# Antibody Fv design against Death on curing protein from Bacillales

Target sequence: MDQRLVDIYVNWQVRLDEDEWYFAKAFEAITNGLSAEEAFNYIPNAVRMILLLQDDFLIWNTLYFLIRLYSIIR

Starting Fv, numbered sequentially along each chain: VH: EVQLVQSGAEVKEPGSSVKVSCKASGGNFGESVISWVRQAPGQGLEWMGVIIPTLGIANYAQKFQGRVTITADESTTTVYMELSSLRSDDTALYYCARPNAKLRTDPELYKKPTPWGQGTLVTVSS VL: AIRMTQSPSSLSASVGDRVTITCRASQSIYRRLNWYQQKPGKAPKVLIYGASALPSGVPSRFSGSGSGTDFTLTISRLQPEDFATYYCQQYASMSYSFGGGTKVEIK

Co-folded model of the target and the binder:
Amino acid sequence: MDQRLVDIYVNWQVRLDEDEWYFAKAFEAITNGLSAEEAFNYIPNAVRMILLLQDDFLIWNTLYFLIRLYSIIR
Amino acid sequence: EVQLVQSGAEVKEPGSSVKVSCKASGGNFGESVISWVRQAPGQGLEWMGVIIPTLGIANYAQKFQGRVTITADESTTTVYMELSSLRSDDTALYYCARPNAKLRTDPELYKKPTPWGQGTLVTVSS
Amino acid sequence: AIRMTQSPSSLSASVGDRVTITCRASQSIYRRLNWYQQKPGKAPKVLIYGASALPSGVPSRFSGSGSGTDFTLTISRLQPEDFATYYCQQYASMSYSFGGGTKVEIK
Repeated sequence: MDQRLVDIYVNWQVRLDEDEWYFAKAFEAITNGLSAEEAFNYIPNAVRMILLLQDDFLIWNTLYFLIRLYSIIR
Repeated sequence: EVQLVQSGAEVKEPGSSVKVSCKASGGNFGESVISWVRQAPGQGLEWMGVIIPTLGIANYAQKFQGRVTITADESTTTVYMELSSLRSDDTALYYCARPNAKLRTDPELYKKPTPWGQGTLVTVSS
Repeated sequence: AIRMTQSPSSLSASVGDRVTITCRASQSIYRRLNWYQQKPGKAPKVLIYGASALPSGVPSRFSGSGSGTDFTLTISRLQPEDFATYYCQQYASMSYSFGGGTKVEIK
């Protein structure tokens, strides 16, 4: 699992309280500059993370990241 | 600008099904999340379910689980809501809407109105 | 599912009054809350998103506040066009539940 993705979820509640855009910024740091091929190859990381998460809020935010990856592929 | 145009009003018999369409034009359908909301006469807004078309993922309110199906056709940028086993208390105005989502850090994206369809009246005869 | 409790269910007010509507979530939704205005025969219109942010074209007399579970919509000087029904909606999960609505009527 890519450590950049895992690190997003460390202390996320504090980070979100400090910045309402935390998840959007954190996911954009991964997706900015990705080619379609790179975004496609990243899909398994996003799916594995979704399957590990148990909090509906975190799952929902990670689904937005997956939507963004798919939009880059296209 | 994203626009959502729904199919026309329907009159249905109890026990039948209805399928309402919602065509999206403008904007990026590939990044769309489409929600269905209904409003019975004189009543409040009731969330029915949501679909993420590009992922093929839908989620439904517990009240409608087993009776509602939401699908999408990316080639026509159209979302469908089908409600089965209709009864008189399903008479309502049905809306599709694109809910606000924090996908990007662009604050200008959130200054624009979130689009709703014009509504589709479904009447279930008693 | 996240339950949204909105109060009051209705209120009567005069033009120029300050109006306050509250919404409570059954669990923290952070700032993931919208306020909608709906007039008879019309689709709802987003009034506030992210608990406190105003879209372009929404008058500054509308304000929203709150985070976590408790949220407030305030109309500082009620105008004739503000007589409508107001709804809160959470979008913190994949279930976009609404509050029961608050009808604001002319006194």

Every structure here, and every gain, loss or tie in binding, is computed rather than measured.

## Around target Trp60

In round 1, with VL Ser93Lys + Tyr96Val applied, predicted binding is reduced. VL Ser93 makes a backbone hydrogen bond to target Trp60, whereas the lysine lies against target Asp56. VL Tyr96 touches target Trp60 and hydrogen-bonds to target Tyr64, and the shorter valine keeps neither contact. Either change could be responsible, and the starting Fv remains the working design.

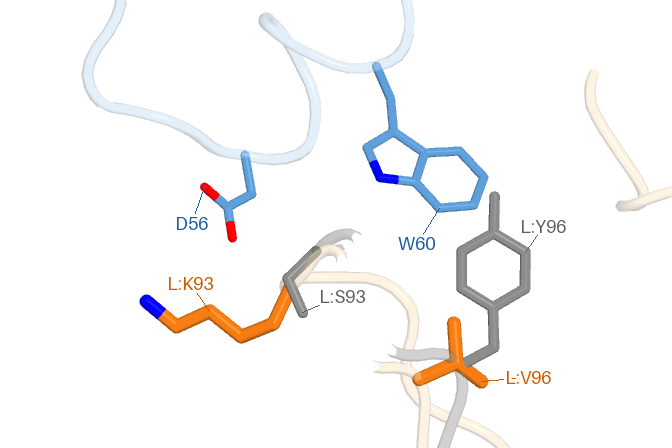
VL Ser93Lys + Tyr96Val near target Asp56 and Trp60, with the old binder laid onto the new pose, old side chains gray, new ones orange and target residues blue. Throughout, dashed lines are the polar contacts of just the one model drawn; the text goes by what most predictions agree on, which may be fewer bonds.

In round 2, VH Val33Ile likely ties with the working design on binding. The valine in CDR-H1 touches only target Trp60, while isoleucine, one carbon larger, also reaches target Tyr64 and Ile67. The wider hydrophobic contact brings no clear gain, so the edit is not kept.

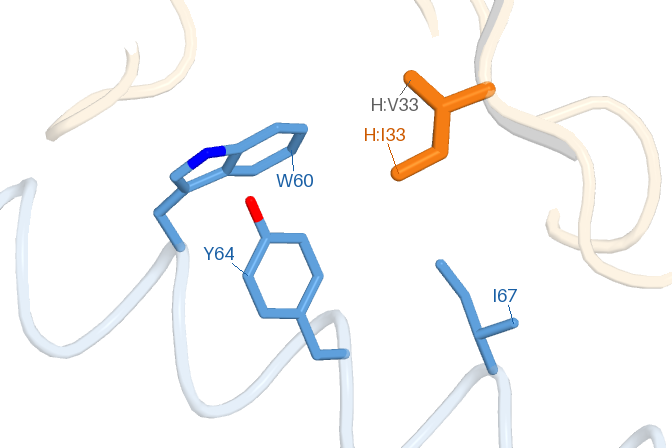
VH Val33Ile with target Trp60, Tyr64 and Ile67.

In round 3, VL Met94Glu yields a binder expected to grip the target far less firmly. The methionine in CDR-L3 rests on target Trp60, but the glutamate variant cannot be placed reliably. Putting a charge against an aromatic ring, near the acidic target Asp56, is a plausible cause. Methionine stays.

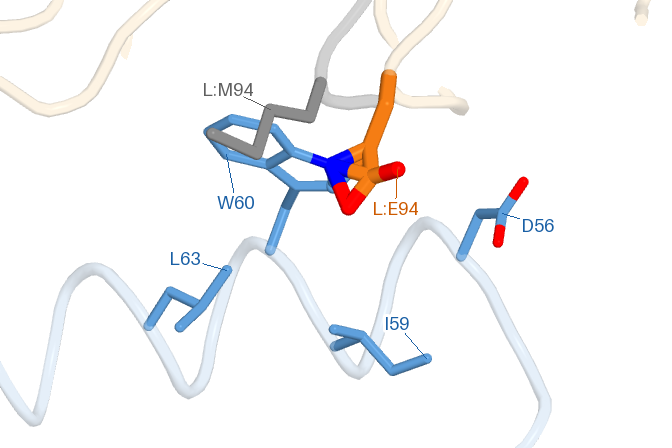
VL Met94Glu with target Asp56, Ile59, Trp60 and Leu63.

## CDR-L1 and the heavy-chain loops

In round 4, predicted affinity for the VL Tyr30Leu variant goes down. The tyrosine spans target Trp12, Leu16 and Phe57, while leucine reaches only the tryptophan. New contacts elsewhere, including VH Pro107 against target Trp21, do not compensate. This patch seems to need a broad ring, and the tyrosine is retained.

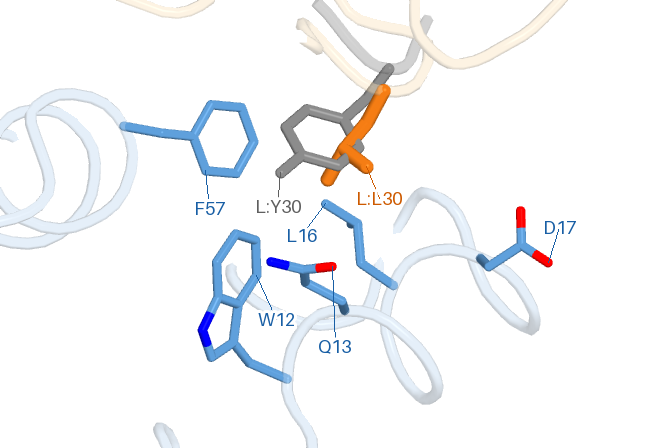
VL Tyr30Leu with target Trp12, Leu16 and Phe57.

In round 5, the model says VH Asn100Tyr leaves the interface about as strong as before. Neither side chain at this CDR-H3 position holds a lasting contact with the target, which probably explains the tie. The edit is set aside.

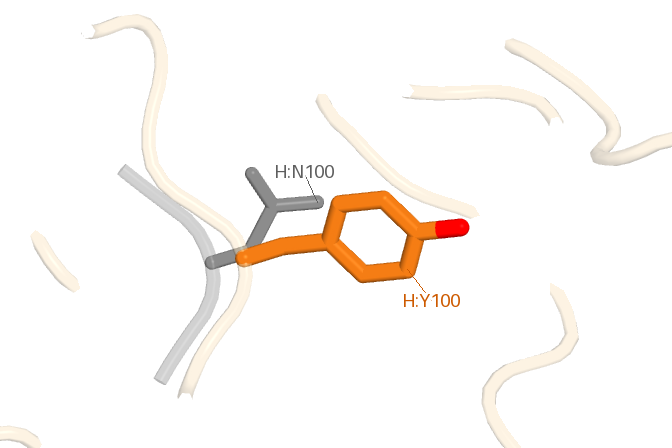
VH Asn100Tyr, with no target residue close enough to draw.

In round 6, with VH Leu55Trp + VL Tyr96Val applied, predicted binding is greatly reduced. VH Leu55, in CDR-H2, fits against target Leu66, Ile67 and Tyr70, and VL Tyr96 engages target Trp60 and Tyr64. The variant has no dependable pose. Tryptophan may crowd the leucine's site, but the valine also appears in the round 1 loss, so the blame cannot be divided. Both edits are dropped.

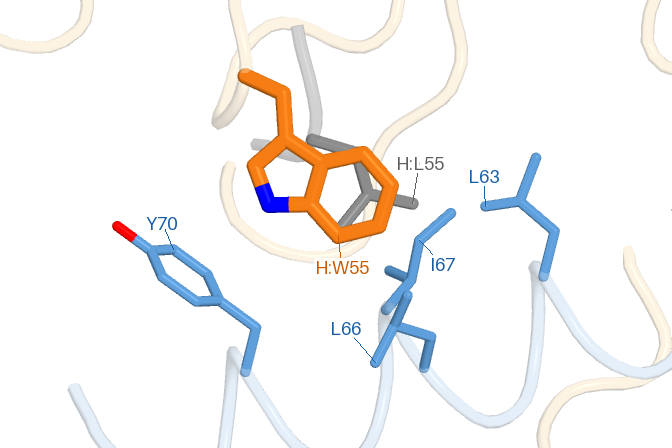
VH Leu55Trp with target Leu63, Leu66, Ile67 and Tyr70.

## The light chain along target Asp56 and Phe57

In round 7, VL Ser93Thr + Tyr96Trp likely beats the working design on binding. VL Thr93 rests on target Asp56, replacing the serine's backbone hydrogen bond to target Trp60. VL Trp96 keeps neither of the tyrosine's contacts and forms no stable new one. These contacts do not explain the gain, since round 1 shows a similar pattern and loses. The pair enters the working design.

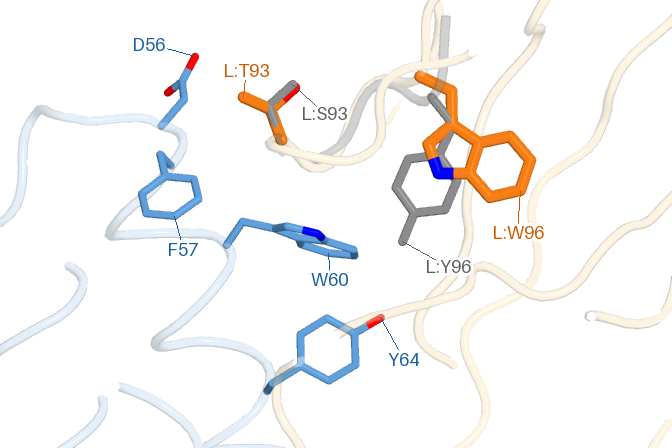
VL Ser93Thr + Tyr96Trp with target Asp56, Phe57, Trp60 and Tyr64.

In round 8, VL Arg32Tyr + Thr93Ser yields a binder expected to grip less firmly. VL Arg32, in CDR-L1, lies on target Phe57 and hydrogen-bonds to target Asn61. The tyrosine keeps the phenylalanine contact but loses the bond, and touches target Leu16 as VL Tyr30 lets go of it. VL Ser93 gives up target Asp56 and only grazes target Trp60. Both edits remove an interaction, and neither is kept.

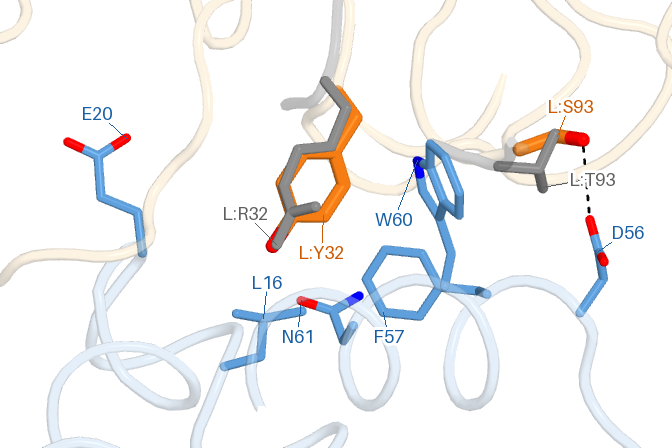
VL Arg32Tyr + Thr93Ser with target Leu16, Asp56, Phe57, Trp60 and Asn61.

In round 9, predicted affinity for the VL Tyr30Ser + Tyr91Phe variant falls steeply. Of the three residues under VL Tyr30, serine retains only target Leu16. VL Tyr91 merely brushes target Trp60, and phenylalanine has no steady contact. Other contacts shift, and VL Arg32 loses its bond to target Asn61. The result agrees with round 4 on the value of the VL Tyr30 ring, though the second edit may contribute. Both are discarded.

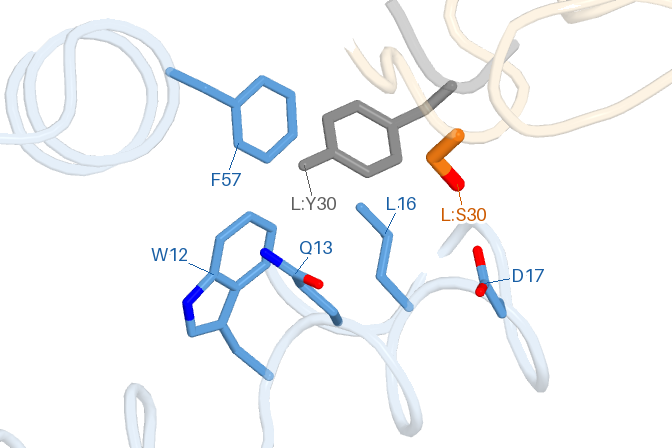
VL Tyr30Ser with target Trp12, Leu16 and Phe57.

In round 10, the model says VH Pro107Val + VL Ala92Pro weakens the interface. VH Val107 touches target Trp21 just as the proline does. VL Ala92 sits against target Phe57, whereas VL Pro92 leaves it and only skims target Trp60. VL Tyr30 swaps target Leu16 and Phe57 for Gln13, and VL Arg32 loses its bond to target Asn61. Proline's rigid backbone may unsettle the light-chain loops, although its effect is not isolated. The working design is unchanged.

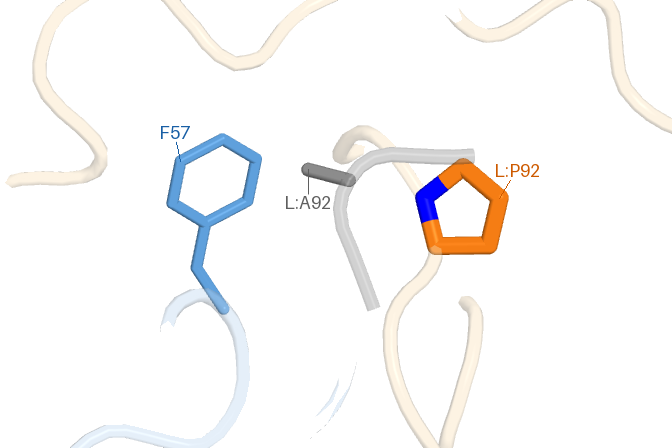
VL Ala92Pro with target Phe57.

## Polar contacts at target Tyr64 and Asn61

In round 11, with VH Pro99Gln applied, predicted binding is enhanced. The proline at the base of CDR-H3 hardly reaches target Tyr64, while glutamine hydrogen-bonds to it. A longer, polar side chain seems to suit this tyrosine, which loses its bond to VL Tyr96 in round 7. The edit joins the working design.

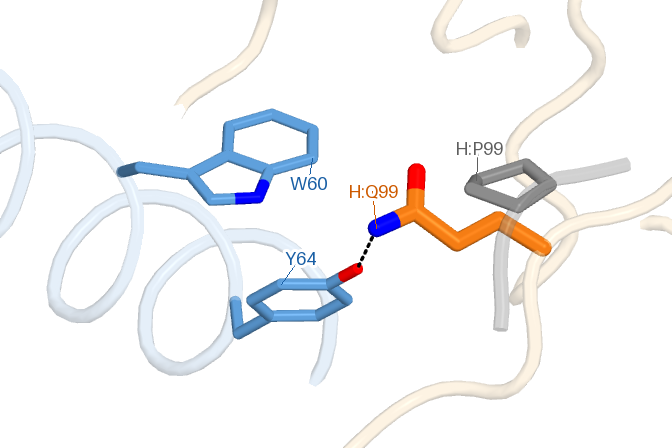
VH Pro99Gln with target Trp60 and Tyr64.

In round 12, VL Arg32Gln likely loses to the working design on binding. Glutamine still touches target Phe57 but makes no hydrogen bond to target Asn61. Both replacements tried here lose that bond, which suggests that arginine's long reach and hydrogen-bonding tip matter. Arginine stays.

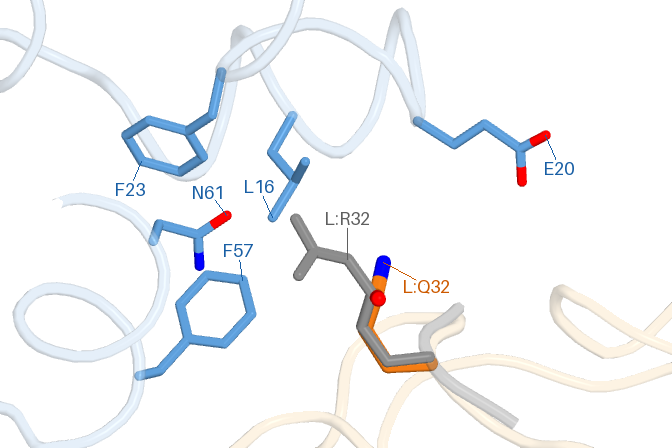
VL Arg32Gln with target Glu20, Phe57 and Asn61.

## CDR-H3 and VL Ala92

In round 13, VH Tyr110Arg + VL Ala92Tyr yields a binder expected to grip far less firmly. Each new side chain keeps the old partner, target Trp21 for VH Arg110 and target Phe57 for VL Tyr92. Despite some new contacts, however, VL Tyr30 leaves target Phe57, VL Arg32 loses its bond to target Asn61, and VH Ile52 leaves target Trp60. The added bulk in CDR-L3 may displace its neighbors. Neither edit is kept.

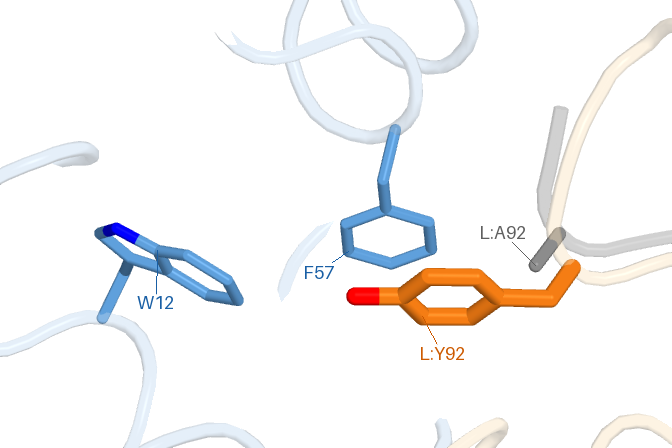
VL Ala92Tyr with target Trp12 and Phe57.

In round 14, predicted affinity for the VH Arg104Phe + VL Ala92Tyr variant drops sharply. Phenylalanine removes a positive charge close to target Arg68, which might ease repulsion, but it makes only glancing contact with target Ala24. VL Tyr92 again touches target Phe57, while VL Tyr30 and VH Ile52 lose the same partners as in round 13. VL Thr93 also leaves target Asp56. The pair is dropped.

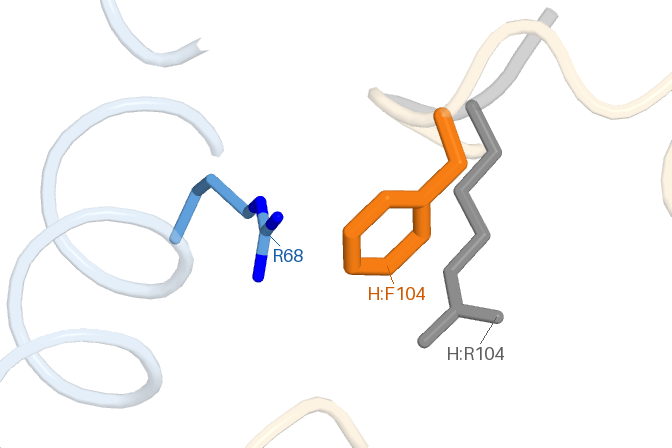
VH Arg104Phe with target Arg68.

In round 15, the model says VL Ala92Tyr alone weakens the interface. The contact with target Phe57 survives and a few others appear, but VH Val33 and Ile52 leave target Trp60, and VH Gln99 loses its bond to target Tyr64. A large ring here apparently shifts how the whole Fv sits. The loss is milder than in rounds 13 and 14, so those VH edits probably add a cost, at least alongside this tyrosine. Alanine stays.

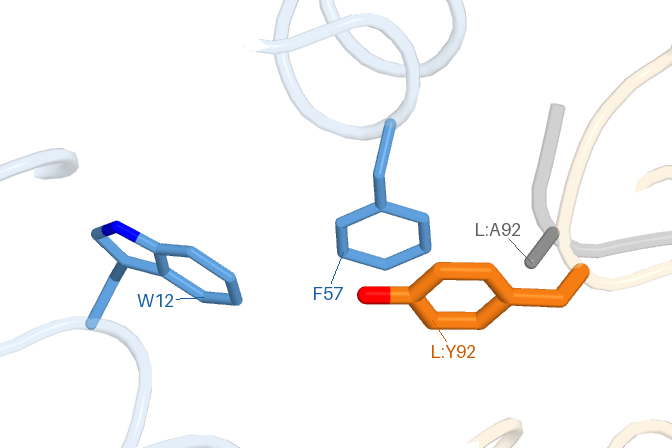
VL Ala92Tyr with target Trp12 and Phe57.

## Where VH and VL meet target Trp60

In round 16, with VH Val33Ile + VL Trp96Tyr applied, predicted binding is enhanced. Isoleucine again extends the valine's contact from target Trp60 to Tyr64 and Ile67. The restored VL Tyr96 rests on target Trp60, where the tryptophan has no stable contact. VH Lys102, Leu103 and Arg104 gain packing on target Glu20, Ile67 and Arg68 respectively, while a few contacts lapse, including the VH Gln99 hydrogen bond and VL Ala92 on target Phe57. VH Val33Ile alone only ties in round 2, on a different background, so neither edit can take sole credit. Both are kept.

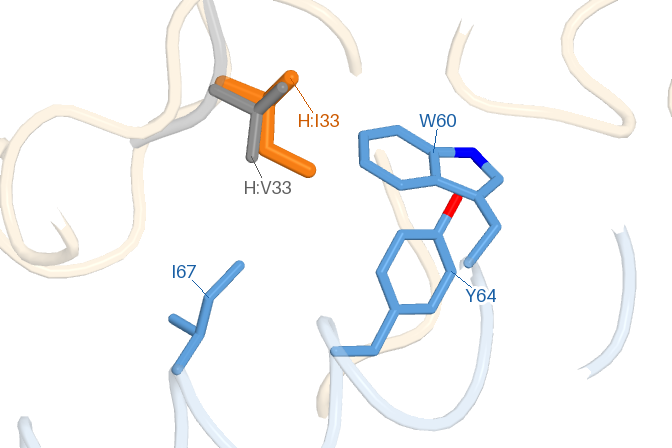
VH Val33Ile with target Trp60, Tyr64 and Ile67.

## What the predictions favor

The round 16 design is the best overall, with a confidently modelled interface and far stronger predicted binding than the start. It carries VH Val33Ile + VH Pro99Gln + VL Ser93Thr.

Final sequence: VH: EVQLVQSGAEVKEPGSSVKVSCKASGGNFGESIISWVRQAPGQGLEWMGVIIPTLGIANYAQKFQGRVTITADESTTTVYMELSSLRSDDTALYYCARQNAKLRTDPELYKKPTPWGQGTLVTVSS VL: AIRMTQSPSSLSASVGDRVTITCRASQSIYRRLNWYQQKPGKAPKVLIYGASALPSGVPSRFSGSGSGTDFTLTISRLQPEDFATYYCQQYATMSYSFGGGTKVEIK

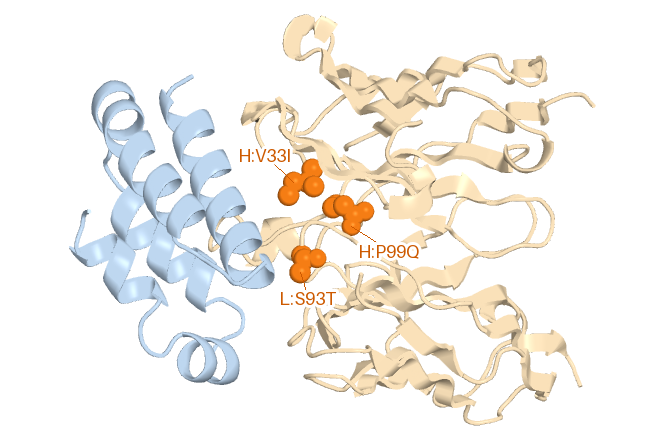
The final complex, with the target pale blue, the binder pale orange and side chains that differ from the start as orange spheres.

The predictions favor hydrophobic cover on the helical face formed by target Trp60, Tyr64 and Ile67. VH Ile33, Ile52, Leu55 and Leu103 supply it with aliphatic side chains, joined by VL Met94 and Tyr96. Around target Phe57, they favor a broad aromatic at VL 30, a long hydrogen-bond donor at VL 32 to reach target Asn61, and a small alanine at VL 92.

Glutamine is preferred to proline at VH 99, though its bond to target Tyr64 does not persist. Threonine at VL 93 touches target Asp56 but is never tested alone. Also untested are the polar anchors that remain in the final model: salt bridges from VH Glu31 to target Arg68 and from VH Lys102 to target Glu20, and hydrogen bonds from VH Thr105 to target Glu28.

The changes to avoid, by these predictions, are glutamate at VL 94, a smaller side chain at VL 30, loss of the arginine at VL 32 and bulk at VL 92. Tryptophan at VH 55, valine at VL 96 and proline at VL 92 are suspect too, though each appears only in paired edits.